Target: BD-FAE-like domain-containing protein, from leotiomyceta (the sequence may be one domain of it): MNTDHPTGGVDVTYGKEDVQYLCFWKPIPPNAPIVVFVHGGSWGSGTYLDSIGFKVDHLTGKGYAFATVNYTLIPSVTVEEQVQEVADSLGYLVRNATRLDIDPQRIILMGHSSGAHVITLLGTDK
Starting design, an 88-residue minibinder: MSRLERLREELKELLKEIYEKLEKQGFDDGNLIAAYVVDDIDDDEPAHVFYFVDAETGKELEKVVPNPDDEEAIAAVMVELIDEFMNQ

Backbone model:
């Protein structure tokens, strides 16, 4: 059975649309650094990086918080709008950092790139 | 420019854009570190490349990791590299 929410994660809406949510795994220590994983079909999700449960276990075991960010897919929005959604998710985490036990000054934004998928997140026209 | 060089430049531009958008929301301090995993640099020699860059300092770390077949092993290496980058 494939699930979007490995055990222990809590869904939080960071924007106004249903797709604009993140899943958060609480750190063990207070004021922890956080790894934020940005996923999407365009990032080649179908590889071992889709095994988020292993990432959660390893990260929380090392004292990191973990979050996965969902955002609006192309073609429903532009790439710039996707980047704005990612920024909005980080803004949510920063605004709520004390409540979430995270250090807003230590954010590791992660993504997976396999060739053409990087293009989906990068807007060349601003 | 090679494929990997292009990906690094695109990541730096993405980070700059994200950071600018955060500044407009009132966030003007803190480290935003980007990490990308590239699981196929070369069709003849597949490898996992972790590339980390600190948006504030410009510090970079690139590590080429043999292509393991084990998802748990990859996650463990990823965490160790994150920890290494964060604690330098």
């Amino acid at each position: 059975m494939n699930t979007d929410h490995p055990t222990g994660g809590v869904d939080v809406t960071y924007g106004k649309e249903d797709v604009q949510y993140l899943c958060f795994w609480k750190p063990i220590p207070p004021n922890a650094p956080i790894v934020v994983f940005v996923h999407g079909g365009s990032w080649g999700s179908g590889t071992y990086l889709d095994s988020i449960g292993f990432k959660v276990d390893h990260l929380t075991g090392k004292g990191y918080a973990f979050a996965t960010v969902n955002y609006t897919l192309i073609p429903s929005v532009t790439v710039e709008e996707q980047v704005q959604e990612v920024a909005d998710s980080l803004g949510y985490l920063v605004r709520n950092a004390t409540r979430l036990d995270i250090d807003p000054q230590r954010i590791i934004l992660m993504g997976h790139s396999s060739g053409a998928h990087v293009i989906t997140l990068l807007g060349t026209d601003k | 420019m090679s494929r990997l060089e292009r990906l690094r430049e695109e990541l730096k531009e993405l980070l700059k854009e994200i950071y600018e958008k955060l500044e407009k929301q009132g966030f003007d301090d803190g480290n935003l570190i980007a990490a990308y995993v590239v699981d196929d640099i070369d069709d003849d020699e597949p490898a996992h490349v972790f590339y980390f860059v600190d948006a504030e300092t410009g510090k970079e770390l690139e590590k080429v990791v043999p292509n393991p077949d084990d998802e748990e092993a990859i996650a463990a290496v990823m965490v160790e590299l994150i920890d290494e980058f964060m604690n330098q």
Everything below, structures and binding effects alike, is computed; none of these binders has been made or tested.

**Trial 1: D39E**

The starting design is the first working design. D39E lengthens an acidic side chain at the end of the binder's strand, where Asp39 hydrogen-bonds to the target's His112. Scored the D39E variant; the predicted effect is inconsequential, and the working design stays as it was. Glu39 keeps the hydrogen bond to His112. The likely reason is that the two side chains share the same charge and differ little in size.

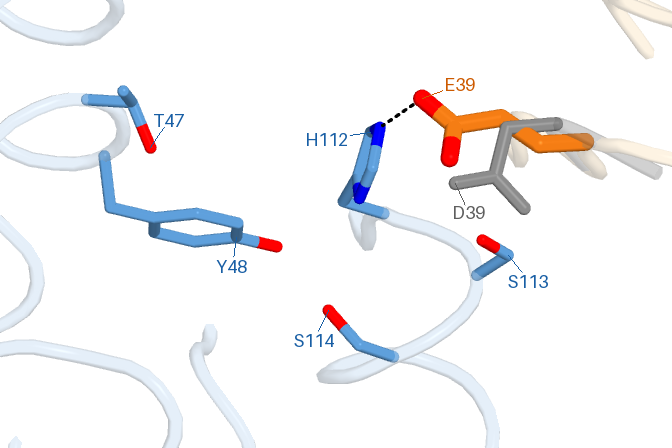
Close-up of D39E beside the target's His112, Ser113 and Ser114, with the old side chain gray, the new one orange and the target's residues blue. Dashes in these pictures mark polar contacts in a single prediction; only those that persist from model to model count as bonds in the text.

**Trial 2: G30I/I33F/M78E**

Binder Gly30, in the loop before the strand, makes only slight contact with the target's Gln105. Ile33, in the strand, lies against Ile108 and pairs through its backbone with Ile107 and Leu109. Met78, in the second helix, rests on Lys55 and Met110. G30I/I33F/M78E appears to improve predicted binding to the target, and all three changes are carried forward. Ile30 now meets the target's Val94, Phe33 reaches Arg106 as well as Ile108 with its backbone pairing intact, and Glu78 forms a salt bridge with Lys55 and a hydrogen bond to His112. Added nonpolar contact and a matched charge plausibly help, but the trial does not separate the three.

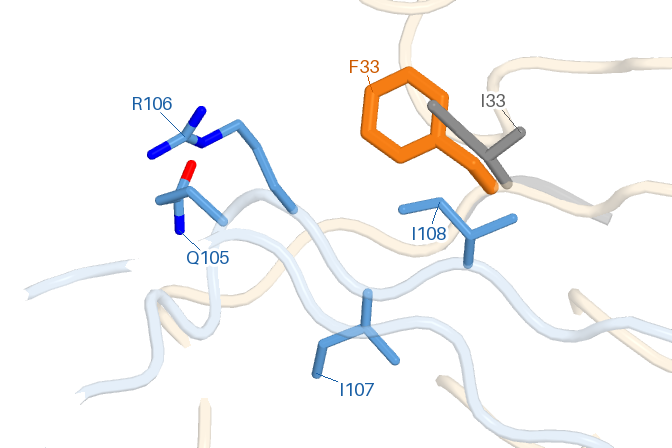
Close-up of I33F beside the target's Gln105, Arg106, Ile107 and Ile108.

**Trial 3: L14I**

Leu14, in the binder's first helix, sits against the target's Val83 and Leu122. The predicted affinity conferred by L14I equals that of the working design, which is kept. Ile14 touches Val83 and Leu121 only lightly, while the binder's Ile18 gains contact with Val86. That gain may offset the weaker contact at position 14, since both involve nonpolar side chains.

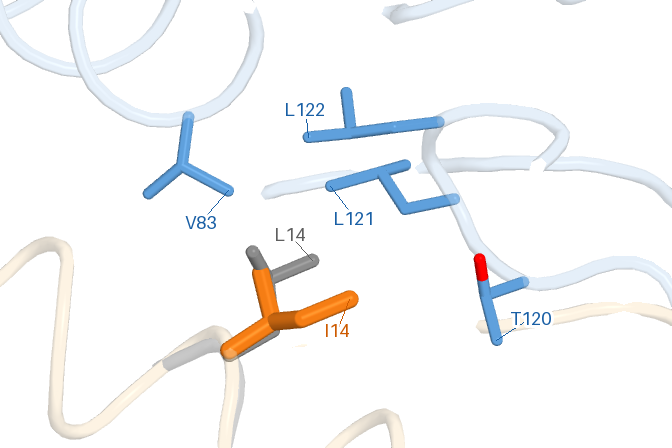
Close-up of L14I beside the target's Val83, Thr120, Leu121 and Leu122.

**Trial 4: A76D**

Ala76, in the binder's second helix, lies against the target's His58. A76D was evaluated for its effect on predicted binding to the target, and the call is neutral; the working design is unchanged. Asp76 still rests on His58. Elsewhere, the binder's Leu7 gains contact with Val118 and its Asp83 loses packing against Tyr64. The retained His58 contact suggests that this spot has room for a small polar side chain.

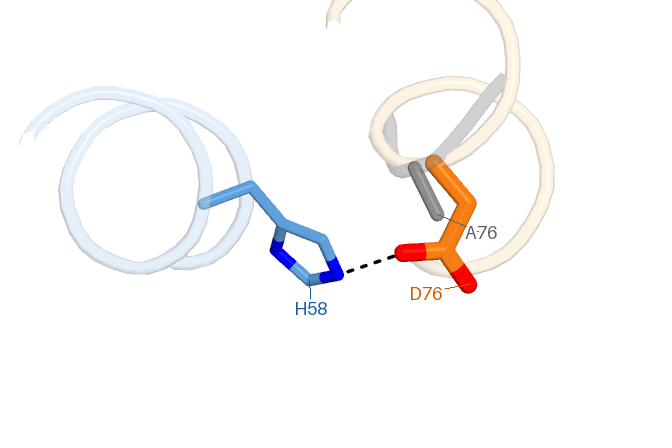
Close-up of A76D beside the target's His58.

**Trial 5: L32P**

Leu32 sits in the binder's strand with its side chain against the target's Ile107. Given L32P, the variant is expected to fall far short of the working design in binding the target, so the change is dropped. Pro32 keeps only a slight touch on Ile107, and neighboring Asn31 loses its backbone hydrogen bonds to Pro104 and Ile107. Proline is a poor fit within a strand, which probably accounts for the disrupted pairing.

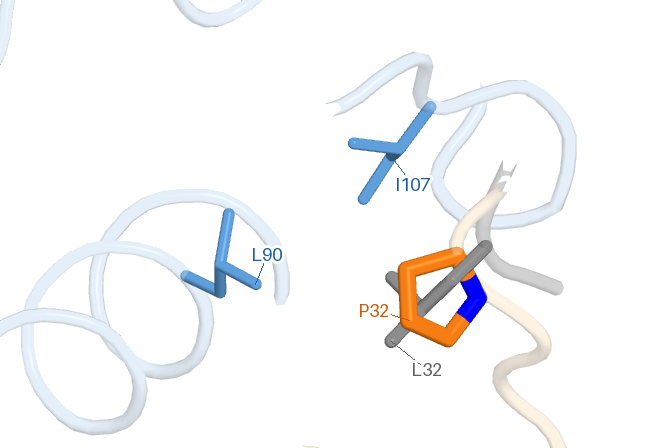
Close-up of L32P beside the target's Leu90 and Ile107.

**Trial 6: L22I/V37Q/I82Q**

Binder Leu22, in the first helix, rests on the target's Leu90. Val37, in the strand, pairs through its backbone with Gly111 and Ser113 and lies against His112. Ile82, in the second helix, fits among Val35, Tyr64 and Met110. Scored the L22I/V37Q/I82Q variant; the predicted effect is strongly detrimental, and the working design stands. The model does not place this variant reliably, so its new contacts cannot be read. Putting polar glutamine in Ile82's largely nonpolar surroundings may contribute, but the three changes are not separated.

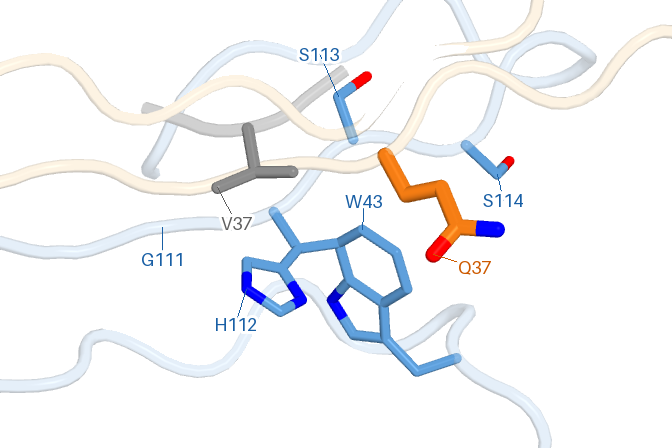
Close-up of V37Q beside the target's Trp43, Gly111, His112 and Ser113, with the variant laid onto the earlier design's pose.

**Trial 7: L7I/E78V/N87W**

Leu7, in the binder's first helix, has no lasting contact with the target. Glu78, in the second helix, holds the salt bridge with Lys55, the hydrogen bond to His112 and a contact with Met110. Asn87, near the end of that helix, grazes Tyr64. L7I/E78V/N87W appears to impair predicted binding to the target, and none of it is kept. Val78 now rests on the target's Phe54, while Ile7 and Trp87 make only slight contacts. Valine has no charge to pair with Lys55, a plausible part of the loss, though the trial does not isolate it.

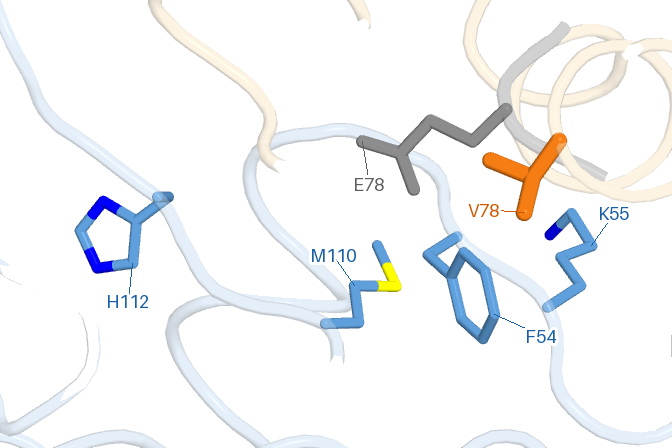
Close-up of E78V beside the target's Phe54, Lys55, Met110 and His112.

**Trial 8: I30D/N31D/D39F**

In the binder, Ile30 lies against the target's Val94, and Asn31 pairs through its backbone with Pro104 and Ile107 while contacting Gln105. Asp39 pairs through its backbone with Ser113. The predicted affinity conferred by I30D/N31D/D39F trails far behind that of the working design, which is retained. The modelled position is too uncertain to assign new contacts. A charged aspartate in place of Ile30 would suit nonpolar Val94 poorly, but the cause cannot be pinned to one change.

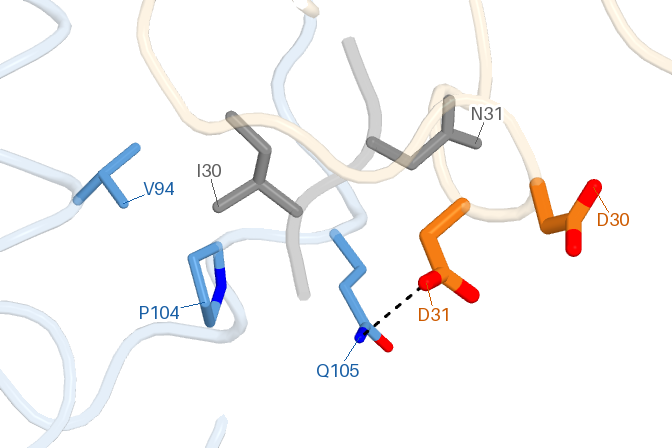
Close-up of I30D and N31D beside the target's Val94, Pro104 and Gln105.

**Trial 9: E17I**

Glu17, in the binder's first helix, sits near the target's Glu80, a pair of like charges. E17I was evaluated for its effect on predicted binding to the target, and the call is neutral; the working design remains. Ile17 touches Val83 slightly, and the binder's Tyr36 trades its contact with Ser113 for one with Val118. Relief of the like-charge pairing may be too small to matter, given how little the new side chain touches.

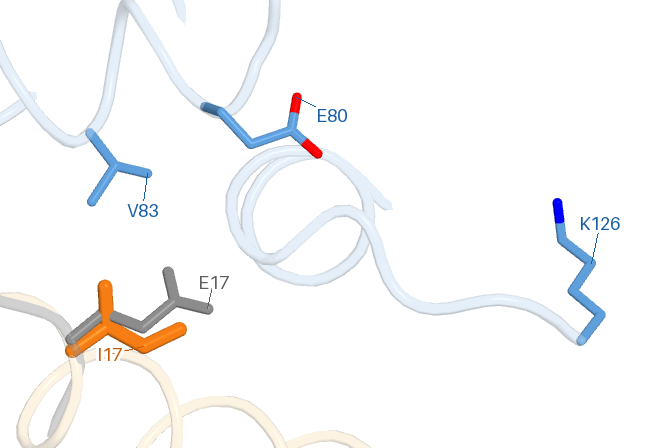
Close-up of E17I beside the target's Glu80, Val83 and Lys126.

**Trial 10: Q25F/A35E/Y36K**

Gln25, in the binder's first helix, hydrogen-bonds to the target's Asp88. In the strand, Ala35 pairs through its backbone with Leu109 and Gly111, and Tyr36 rests on Gly111 and Ser113. Given Q25F/A35E/Y36K, the variant is expected to fall far short of the working design in binding the target, and it is set aside. The binder shifts on the target. Phe25 only grazes Gln84, Glu35 keeps the pairing with Gly111 but not Leu109, and Lys36 has no lasting contact. Replacing small Ala35 with a larger, charged residue may disturb the strand, but the changes remain entangled.

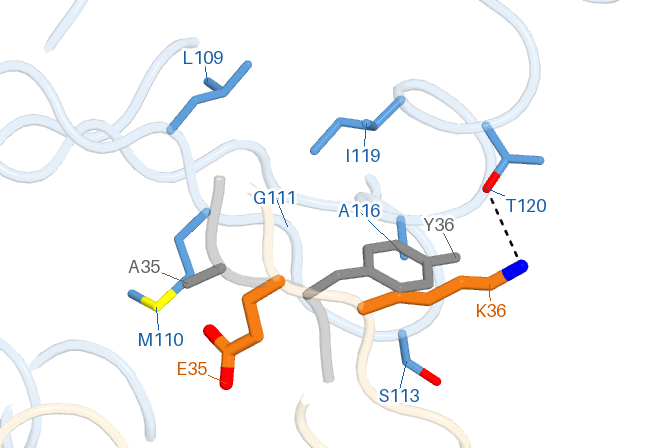
Close-up of A35E and Y36K beside the target's Leu109, Met110, Gly111 and Ser113.

**Trial 11: L15I/Y36F/D39Y**

Leu15, in the binder's first helix, touches the target's Leu109 lightly. Tyr36 lies on Gly111 and Ser113, and Asp39 pairs through its backbone with Ser113. Scored the L15I/Y36F/D39Y variant; the predicted effect is inconsequential, and the working design carries on unaltered. Ile15 sits more firmly on Leu109, Phe36 contacts Ser113, Val118 and Leu121, and Tyr39 adds a hydrogen bond to His112 while keeping its backbone bond. Phe36 preserves the aromatic ring, which may be why position 36 stays engaged.

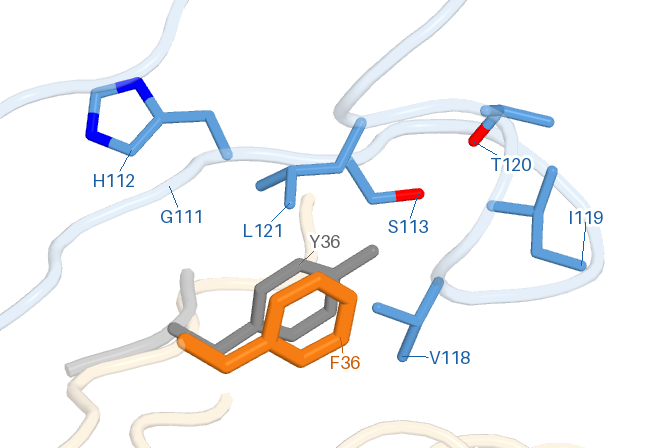
Close-up of Y36F beside the target's Gly111, Ser113, Val118 and Leu121.

**Trial 12: I18Q/D29P/D39R**

Ile18, in the binder's first helix, rests on the target's Ala87. Asp29, in the loop, hydrogen-bonds to Gln105 through both backbone and side chain, and Asp39 pairs through its backbone with Ser113. I18Q/D29P/D39R appears to impair predicted binding to the target severely, and the working design is kept. No dependable placement emerges, so the new contacts are unknown. Proline cannot replace Asp29's side-chain hydrogen bond, one possible factor among three unseparated changes.

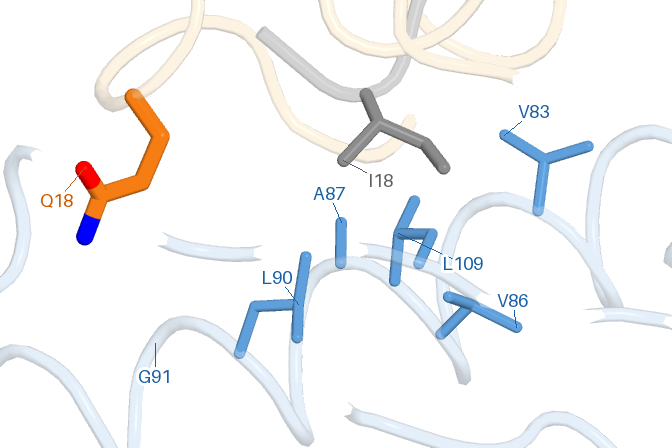
Close-up of I18Q beside the target's Val83, Val86, Ala87 and Leu90, with the variant laid onto the earlier design's pose.

**Trial 13: L22R/F27W/A35V**

Binder Leu22 rests on the target's Leu90, and Phe27, in the loop, contacts Gly91, Val94 and Arg95. Ala35 pairs through its backbone with Leu109 and Gly111. The predicted affinity conferred by L22R/F27W/A35V trails far behind that of the working design, which stays in place. The binder moves: Arg22 finds no lasting contact, Trp27 relocates to Leu90, Leu122 and Gly123, and Val35 loses both backbone bonds. Charged Arg22 is a poor match for nonpolar Leu90, though the shift cannot be assigned to it alone.

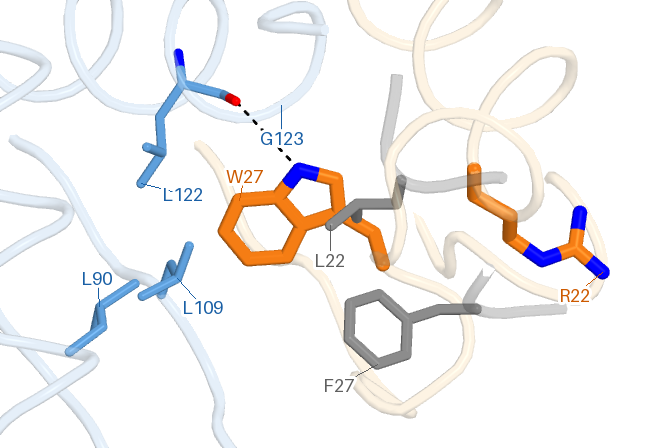
Close-up of L22R and F27W beside the target's Leu90, Leu109, Leu122 and Gly123, with the old binder laid onto the new pose.

**Trial 14: F33I/A35P/E78M**

Binder Phe33 contacts the target's Arg106 and Ile108, with backbone bonds to Ile107 and Leu109. Ala35 pairs with Leu109 and Gly111, and Glu78 engages Lys55, Met110 and His112. F33I/A35P/E78M was evaluated for its effect on predicted binding to the target, and the call is strongly unfavorable; the changes are rejected. Ile33 keeps its backbone bonds but loses Arg106, Pro35 loses both of its own, and Met78 retains only Met110. Proline's poor fit in a strand is a likely contributor, but not one the trial isolates.

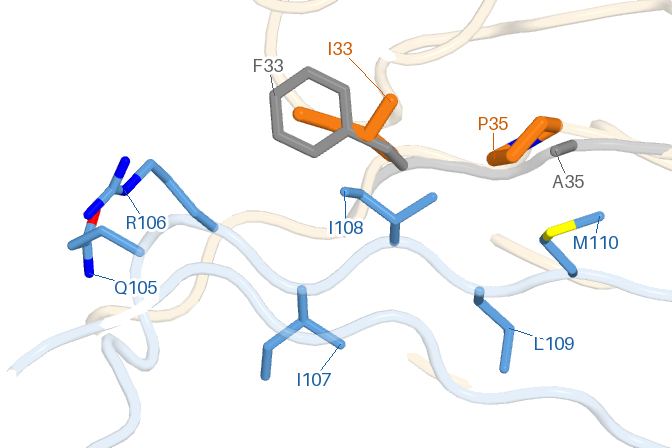
Close-up of F33I and A35P beside the target's Arg106, Ile108, Leu109 and Met110.

**Trial 15: K21M**

Lys21, in the binder's first helix, forms a salt bridge with the target's Glu80, hydrogen-bonds to Gln84 and lies along Val83, Gln84 and Ala87. Given K21M, the variant is expected to equal the working design in binding the target, so the working design does not change. Met21 gives up the salt bridge and hydrogen bond but keeps the other three contacts. Methionine's similar length and nonpolar character may compensate for the lost charge.

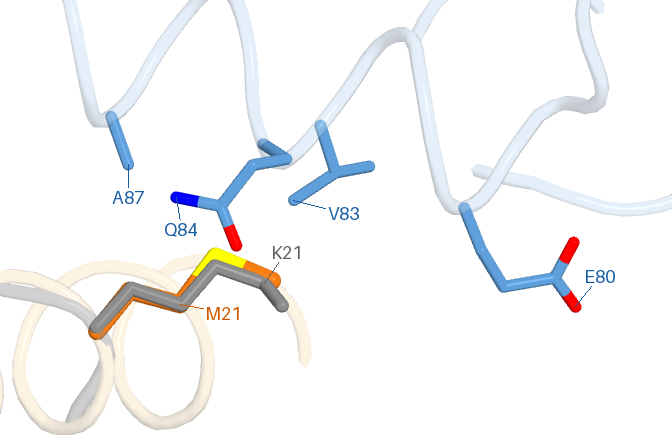
Close-up of K21M beside the target's Glu80, Val83, Gln84 and Ala87.

**Trial 16: V37R**

Val37, in the binder's strand, pairs through its backbone with the target's Gly111 and Ser113 and lies against His112. Scored the V37R variant; the predicted effect is beneficial, and V37R joins the working design. Arg37 keeps all of these contacts, although it places a positive charge near the target's Lys55. Elsewhere, the binder's Leu7 gains Val118, and its Asp83 gains a salt bridge with Lys62. The contacts do not clearly explain the improvement.

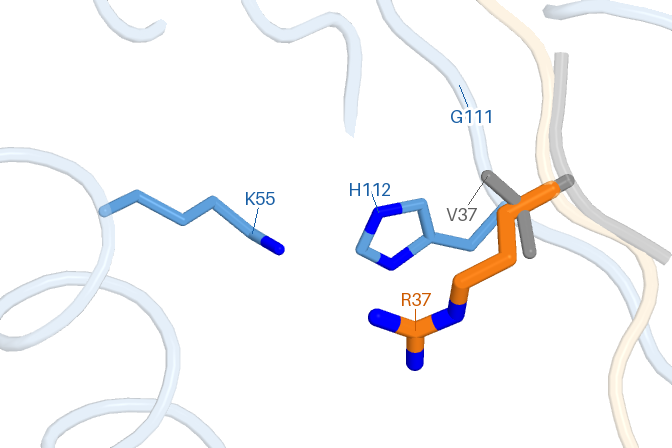
Close-up of V37R beside the target's Lys55, Gly111 and His112.

**Trial 17: L14A/A75M/M86F**

Binder Leu14 rests on the target's Val83. In the second helix, Ala75 contacts Phe54, and Met86 contacts Arg106 and Ile108. L14A/A75M/M86F appears to impair predicted binding to the target, and the working design is retained. Ala14 has no lasting contact, Met75 spreads over Phe54, Lys55 and His58, and Phe86 keeps Ile108 but loses Arg106. Alanine is probably too small to reach Val83, but the wider contact at Met75 shows that the result is mixed, and the trial does not apportion it.

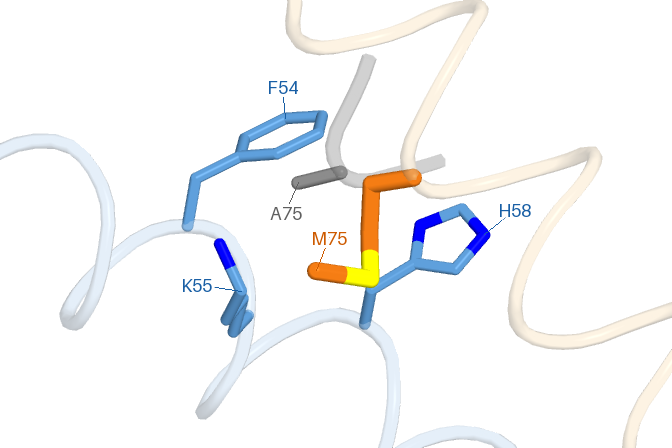
Close-up of A75M beside the target's Phe54, Lys55 and His58.

**Trial 18: M86F**

Met86, near the end of the binder's second helix, lies against the target's Arg106 and Ile108. The predicted affinity conferred by M86F trails that of the working design, which therefore stands. Phe86 again keeps Ile108 without Arg106, and the binder's Asp83 loses its packing against Tyr64. The rigid aromatic ring may fit this spot less well than flexible methionine.

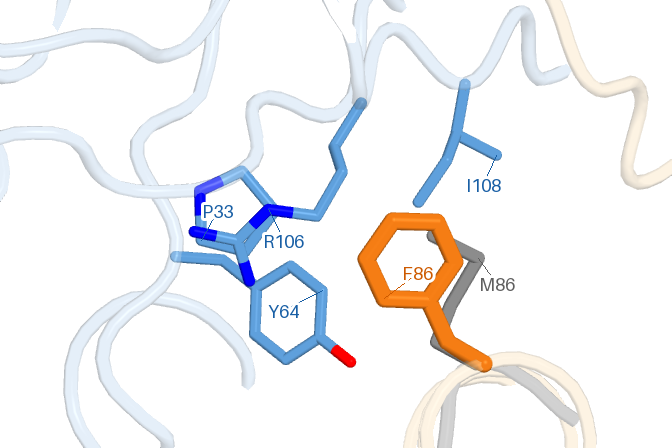
Close-up of M86F beside the target's Tyr64, Arg106 and Ile108.

**Final design**

The overall best is the working design from trial 16, which carries G30I, I33F, V37R and M78E. It is predicted to bind far better than the starting design.

Final design: MSRLERLREELKELLKEIYEKLEKQGFDDINLFAAYRVDDIDDDEPAHVFYFVDAETGKELEKVVPNPDDEEAIAAVEVELIDEFMNQ

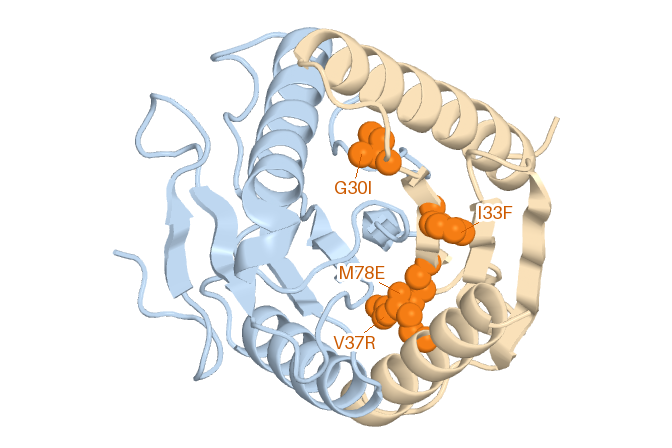
The whole final complex, with the target pale blue, the binder pale orange and the side chains that differ from the start shown as orange spheres.

**What this target wants from a binder**

The predictions favor an intact binder strand at positions 31 to 39, paired through its backbone with the target's 104–113 stretch. Proline is to be avoided at position 32, where it is strongly unfavorable by itself. Small Ala35 is the safe choice: glutamate, valine and proline there all appear in much weaker variants, though never alone. An aromatic residue suits position 36, and position 39 tolerates glutamate.

At position 37, arginine is favored over valine for reasons the contacts leave open. Glutamine there came with a large loss, but alongside two other changes. Phe33, Ile30 and Glu78 entered together, so their shared benefit cannot be divided. Still, nonpolar side chains near the target's Val94 and Ile108, and an acidic one near Lys55, are sensible choices.

On the first helix, nonpolar residues at 14, 18 and 22 match the target's Val83, Ala87 and Leu90. Isoleucine serves as well as leucine at 14, while polar replacements at 18 and 22 appear only in poor combinations. Position 21 accepts methionine, so its salt bridge seems dispensable. On the second helix, methionine is preferred to phenylalanine at 86, and position 76 accepts aspartate.